Student: The target is a DUF3757 domain-containing protein from Trinickia, with this sequence: MPNLNRYVRAVSLLCVIAVGHAEATTLTGIFSGQGRPCWGRLRLTSKTIEWTTPYSACKATAYDVVEQDLKSKAPIASYRLKQRNSACRFPYISVKFDPAYPDYWQLVGYASKKAFEQRKEDGPEQQDQRLECSARKLE

The starting design is a 68-residue minibinder: VLEPGGSAPVKDAEEAERLVRELAEEFDFEFIELEGEDENEIPVASLYPKNKLQPYFFNKKTKKVEAA

Folding the sequences together gives this model.
Amino acid sequence: MPNLNRYVRAVSLLCVIAVGHAEATTLTGIFSGQGRPCWGRLRLTSKTIEWTTPYSACKATAYDVVEQDLKSKAPIASYRLKQRNSACRFPYISVKFDPAYPDYWQLVGYASKKAFEQRKEDGPEQQDQRLECSARKLE
Amino acid sequence: VLEPGGSAPVKDAEEAERLVRELAEEFDFEFIELEGEDENEIPVASLYPKNKLQPYFFNKKTKKVEAA
């Protein structure tokens, strides 16, 4: 009786477990802000987000992914910062790409959770609660 | 010569950075690097004394480093 069938079953269970941990693609990179209000850099890793502008400096911190669609033609990801230093104005940050403007990404800082929840509204009250930056992706 | 929140003449961006770093050291402000450029200006840094960022820019036309 072949004991090899028992090894194949054990290997198949381990393979199923290993396949079940398959990691989704994450957005990473360094983004250089364009224009005077945005001059600075956003650094995004799989573990941390850091964003410096002239008037807000968010030091590197862990984040929760609160929105993500990286497979579409217009990728978007949104993050809730887990820690926020006193120089950082934005508890929520979005990074998105519009294929109509292929040379640039859009970085958006939201001044509150409510501002983030209202992100699809575009009146003057909502615009006052966010910073929108065009950026070049360097990496 | 550069005071907090002020401006000073400089010959180039290298001197602008040196003055802003000296200001940060003199007042024990955090020096936070910026990057970017347009036809008129180069950002030097934002200084952080305790509660508000103060950015400084080198103006290529006027040859000044100035707070904004």
């Amino acid at each position: 009786m072949p004991n090899l069938n028992r090894y194949v079953r054990a290997v198949s269970l381990l393979c199923v477990i290993a396949v079940g941990h398959a990691e989704a693609t994450t957005l990473t990179g360094i983004f250089s802000g364009q224009g005077r209000p945005c001059w600075g850099r956003l650094r995004l890793t799989s573990k941390t987000i850091e964003w410096t502008t002239p008037y807000s400096a968010c030091k590197a911190t862990a984040y929760d992914v609160v929105e993500q669609d990286l497979k579409s033609k217009a990728p978007i990801a949104s993050y809730r910062l887990k820690q926020r230093n006193s120089a950082c104005r934005f508890p929520y940050i979005s990074v998105k790409f519009d294929p109509a403007y292929p040379d640039y990404w859009q970085l958006v800082g939201y001044a509150s959770k409510k501002a983030f929840e209202q992100r699809k509204e575009d009146g003057p009250e909502q615009q006052d609660q966010r910073l929108e930056c065009s950026a070049r992706k360097l990496e | 010569v550069l005071e907090p929140g002020g401006s000073a003449p400089v010959k180039d961006a290298e001197e602008a950075e040196r003055l802003v770093r000296e200001l940060a050291e003199e007042f024990d402000f955090e020096f936070i690097e910026l990057e970017g450029e347009d036809e008129n200006e180069i950002p030097v840094a934002s200084l952080y004394p305790k509660n508000k960022l103060q950015p400084y820019f080198f103006n290529k036309k006027t040859k000044k480093v100035e707070a904004a």

Where does it sit?

Tutor: On strands and loops that include the target's W39, P54 and Y55 and its positively charged R36, R41 and K59. All structures and binding outcomes here are computed predictions, not measurements.

Student: Binder E33 only grazes target T52. Is E33->I predicted to bind more strongly, more weakly or the same?

Tutor: Much more weakly, with no reliable placement on the target. So faint a contact doesn't explain that. The parent sequence, our best so far, remains the starting design.

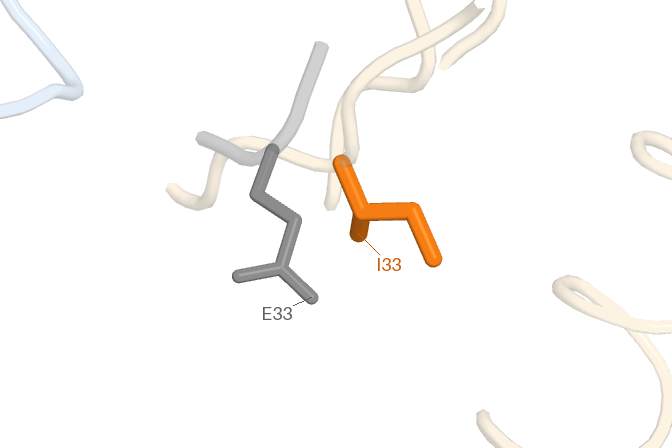
E33->I overlaid on the parent's pose, old side chain gray and new orange, with no target residue (otherwise blue) near enough to draw. Only one of the repeated predictions is pictured each time, with dashes for its possible hydrogen bonds; some don't hold up in repeat predictions, and the text doesn't count them.

Student: Should I expect E30->D + L34->R + L53->K to boost binding? E30 pairs with target K59, L34 touches target T53 and P54, and L53 rests on target Y55, S56, A57 and A87.

Tutor: No, expect a steep decline. No convincing complex forms, perhaps because two nonpolar contacts become positive charges facing a basic site.

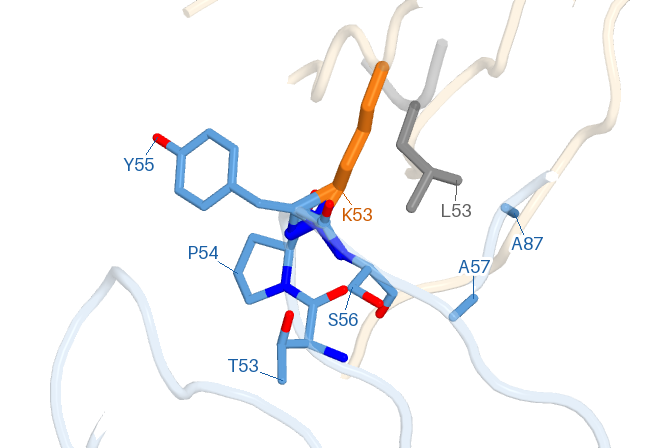
L53->K beside target Y55, S56, A57 and A87.

Student: Is E30->H + E37->D + A68->S expected to increase affinity? E30 has that salt bridge, while E37 skims target W39, and A68 target R36 and Y55.

Tutor: No, a decrease is expected. D37 stays marginal and S68 hydrogen-bonds to target R36 and Y55, but H30 loses the bridge, which may outweigh that gain.

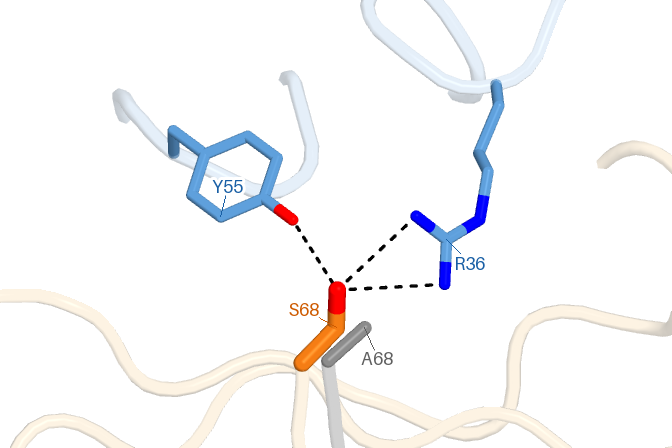
A68->S beside target R36 and Y55.

Student: Binder P43 lies against target W39. Imagine a mutant differing only by P43->Q. How would it compare?

Tutor: Its predicted affinity is far lower. Q43 still touches the tryptophan, but binder E35 loses its hydrogen bonds to target S32 and G40, and binder I32 leaves target A57. Proline's compact ring may keep its surroundings aligned.

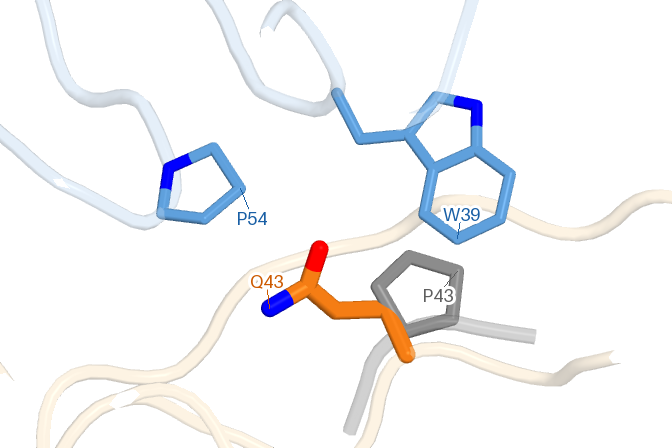
P43->Q beside target W39 and P54.

Student: Does P43->W + F57->D damage binding? Both old residues touch target W39, and F57 also meets target R36.

Tutor: Yes, predicted binding suffers badly, with no dependable pose. Tryptophan may crowd the site, while aspartate removes an aromatic packing surface.

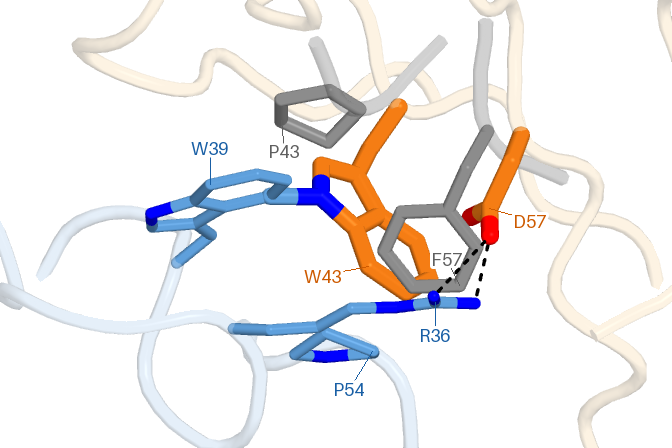
P43->W + F57->D beside target R36, W39 and P54.

Student: Binder A68 hardly reaches target R36 and Y55. How would you sort A68->Q: stronger, weaker or unchanged?

Tutor: Stronger in the prediction, so it joins the parent sequence. The longer, polar Q68 hydrogen-bonds to target R36, the likely benefit. Binder F57 also gains target P54, while binder L34 leaves target T53.

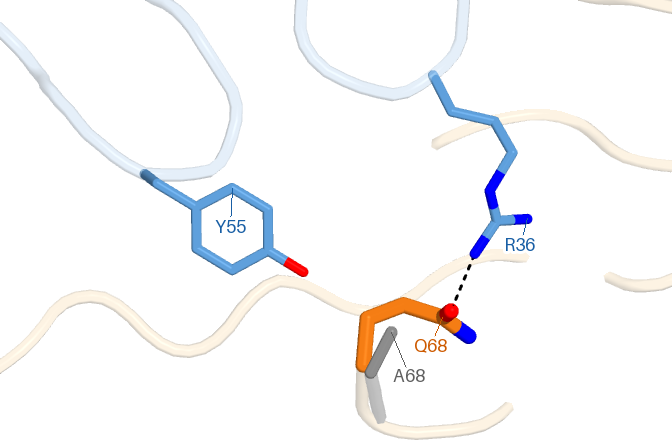
A68->Q beside target R36 and Y55.

Student: Binder E41 forms a salt bridge with target R36 and touches target W39. Should E41->F boost binding?

Tutor: No, expect little change, so it isn't kept. F41 lies against both residues. Binder D38 takes over the bridge and binder Q68 loses its hydrogen bond, so gains and losses plausibly cancel.

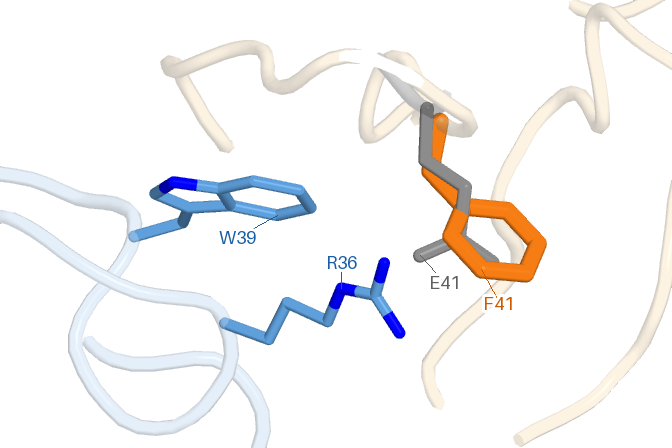
E41->F beside target R36 and W39.

Student: Is F29->Y + D38->N + K52->G expected to raise affinity? Of these loop residues, only D38 has a steady contact, with target W39.

Tutor: Yes, an increase is expected, and all three carry forward. N38 keeps that contact, Y29 and G52 make no lasting ones, and binder L53 loses target A87. The contacts don't explain the gain.

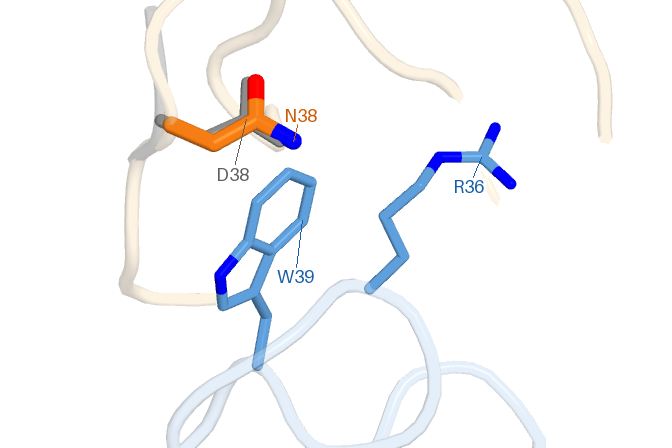
D38->N beside target R36 and W39.

Student: Imagine E41->F + Q68->A on this parent sequence. E41 meets target R36 and W39; Q68 hydrogen-bonds to target R36 and, through its backbone, target Y55. How does affinity compare?

Tutor: It is predicted to be lower. F41 packs as before, A68 keeps only the backbone bond, and binder F57 leaves target P54. Taking two polar partners from target R36 may be the cost.

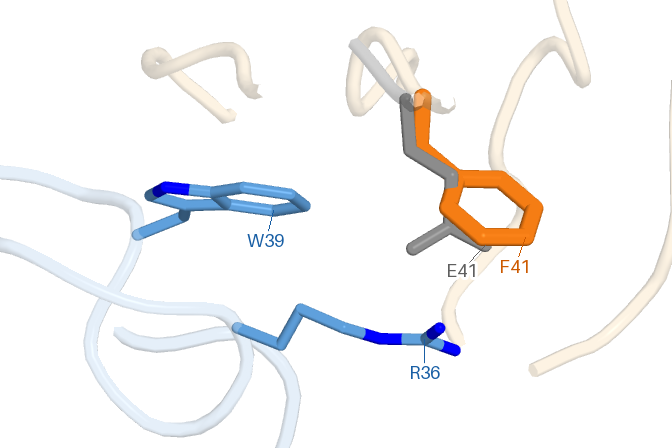
E41->F beside target R36 and W39.

Student: Assess whether E35->Q + N38->E + L53->I harms binding. E35 hydrogen-bonds to target S32 and G40 and pairs with target R41. N38 touches target W39, and L53 target Y55 and S56.

Tutor: It does; modelled binding falls sharply. E38 and I53 keep their contacts, but neutral Q35 loses the salt bridge and the bond to target S32, making it the likeliest cause.

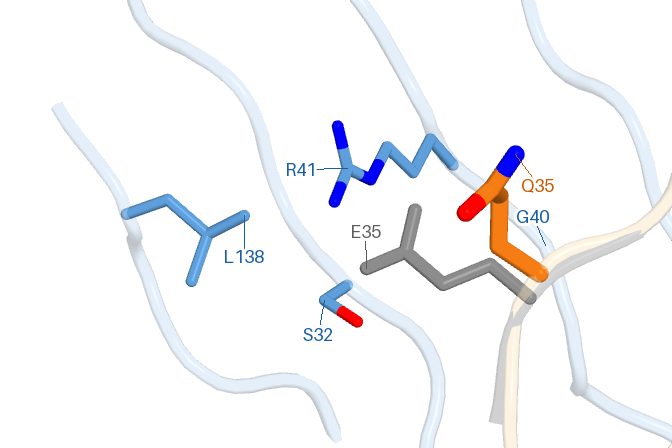
E35->Q beside target S32, G40 and R41.

Student: Is E37->F + Y48->Q + P55->Y stronger, weaker or unchanged? E37 skims target W39, Y48 hydrogen-bonds to target S86 and touches target A87, and P55 rests on target P54 and Y55.

Tutor: Far weaker, by prediction. F37 stays peripheral and Q48 loses its grip. The new tyrosine keeps proline's partners, but binder F57 leaves target R36 and W39, suggesting that the added bulk displaces this strand.

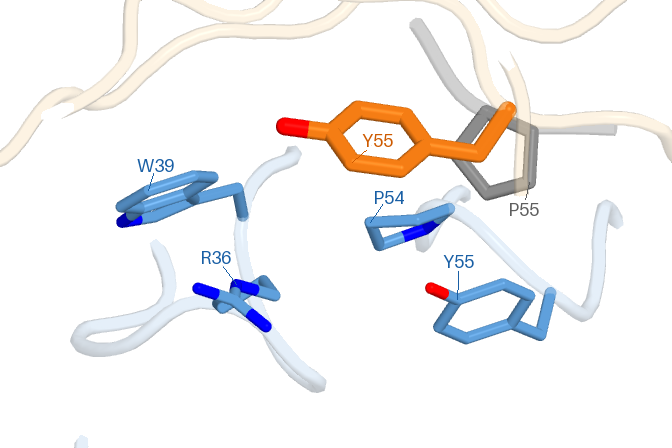
Binder P55->Y beside target R36, W39, P54 and Y55.

Student: Should I expect a boost from N38->D + P49->G? N38 touches target W39; P49 has no lasting contact.

Tutor: Yes, a boost is predicted, and both enter the parent sequence. The restored D38 still meets the tryptophan, G49 has no steady partner, and binder L53 regains target A87. Glycine may let its loop settle better, though neither edit is isolated.

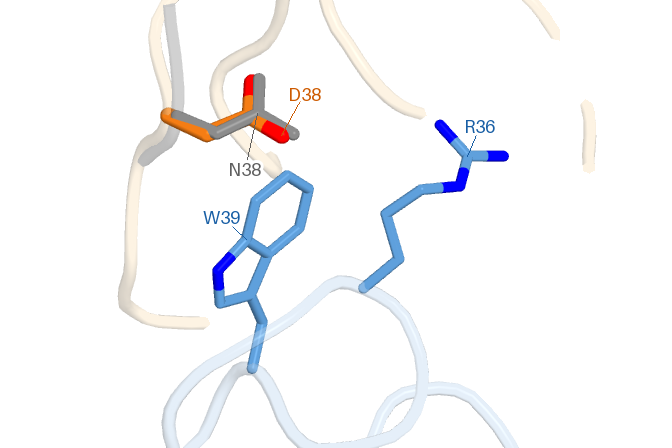
N38->D beside target R36 and W39.

Student: E30 pairs with target K59, and P43 lies on target W39. Is E30->Y + P43->T expected to increase affinity?

Tutor: No, a large decrease is expected. Y30 loses the salt bridge, T43 only brushes the tryptophan, and binder E35 loses its bond to target S32. Lost charge pairing and looser packing probably both contribute.

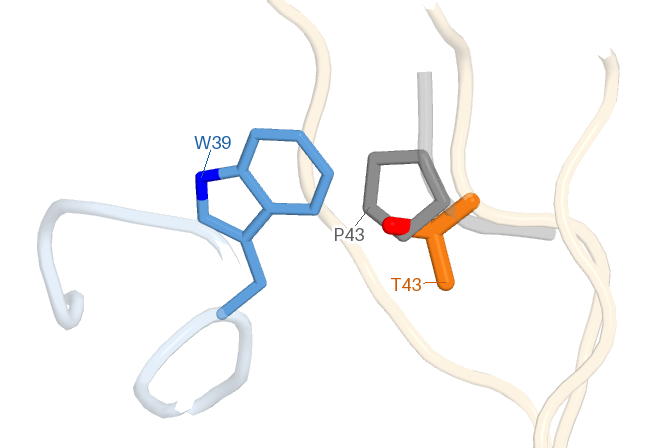
P43->T beside target W39.

Student: Picture I32->M + L34->A + E37->K. I32 touches target A57, L34 meets target P54, and E37 grazes target W39. How would that mutant compare?

Tutor: Predicted affinity is much lower, with no trustworthy placement. Alanine may leave a gap, methionine may fit less snugly, and lysine adds positive charge near a basic surface.

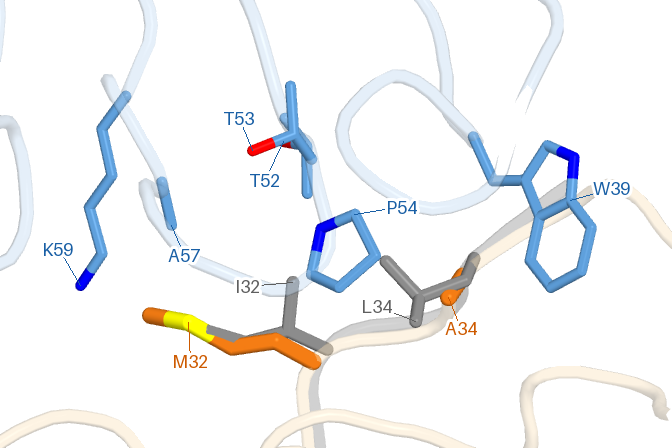
I32->M + L34->A beside target T53, P54 and A57.

Student: Does L34->F + E41->L damage binding? L34 touches target P54, while E41 engages target R36 and W39.

Tutor: It doesn't; predicted binding holds steady, and the parent sequence stays. F34 adds target W39, L41 lies against both old partners, and binder D38 again takes over the bridge. Binder E35 and L53 lose some contacts, perhaps offsetting the extra packing.

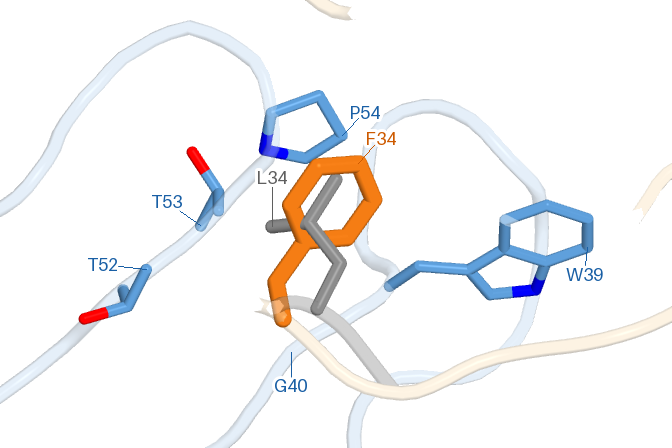
L34->F beside target W39, T53 and P54.

Student: Sort E35->D + Y48->F + P55->T as stronger, weaker or unchanged. E35 holds target S32, G40 and R41, Y48 target S86 and A87, and P55 target P54 and Y55.

Tutor: Much weaker, as modelled. D35 keeps every contact, but F48, lacking the hydroxyl, loses target S86. T55 leaves target Y55 and hydrogen-bonds to the backbone of target P54, while binder S46 loses its bond there. That points tentatively to the latter two edits.

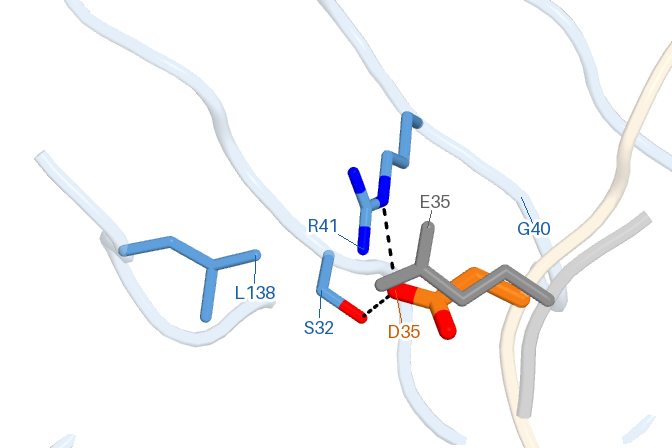
E35->D beside target S32, G40 and R41.

Student: Which design is best overall?

Tutor: The one carrying F29->Y + P49->G + K52->G + A68->Q, predicted to bind far better than the start, with a confidently modelled interface: VLEPGGSAPVKDAEEAERLVRELAEEFDYEFIELEGEDENEIPVASLYGKNGLQPYFFNKKTKKVEAQ

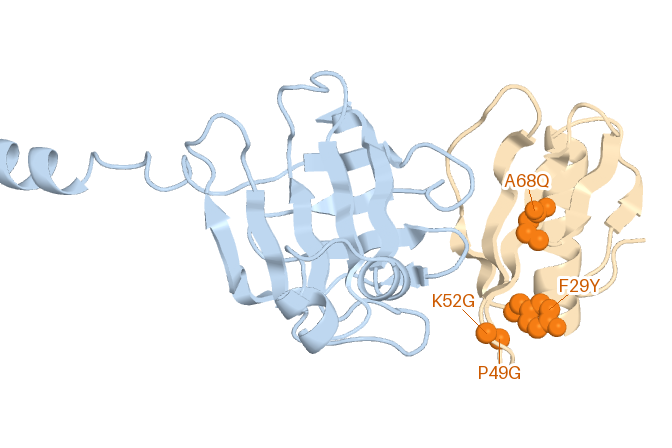
The final complex, target pale blue and binder pale orange, with side chains changed from the start as orange spheres.

Student: What does this target want from a binder?

Tutor: The predictions favor acidic binder residues at 30 and 35, facing target K59 and R41, and glutamine at 68, reaching target R36. They favor compact prolines at binder 43 and 55 and nonpolar I32, L34, L53 and F57, together covering target W39 and P54 through A57. Binder S46 and Y48 supply hydroxyls for hydrogen bonds.

Binder position 41 can tolerate a hydrophobic residue, apparently when D38 takes over its salt bridge, and phenylalanine at 34 is tolerated alongside one. Loop glycines at binder 49 and 52 accompany predicted gains, though neither is tested alone. Avoid isoleucine at binder 33 and replacing P43. Judging from combined edits, also avoid neutralizing binder E30 or E35, stripping Y48's hydroxyl, or putting charges in the nonpolar patch.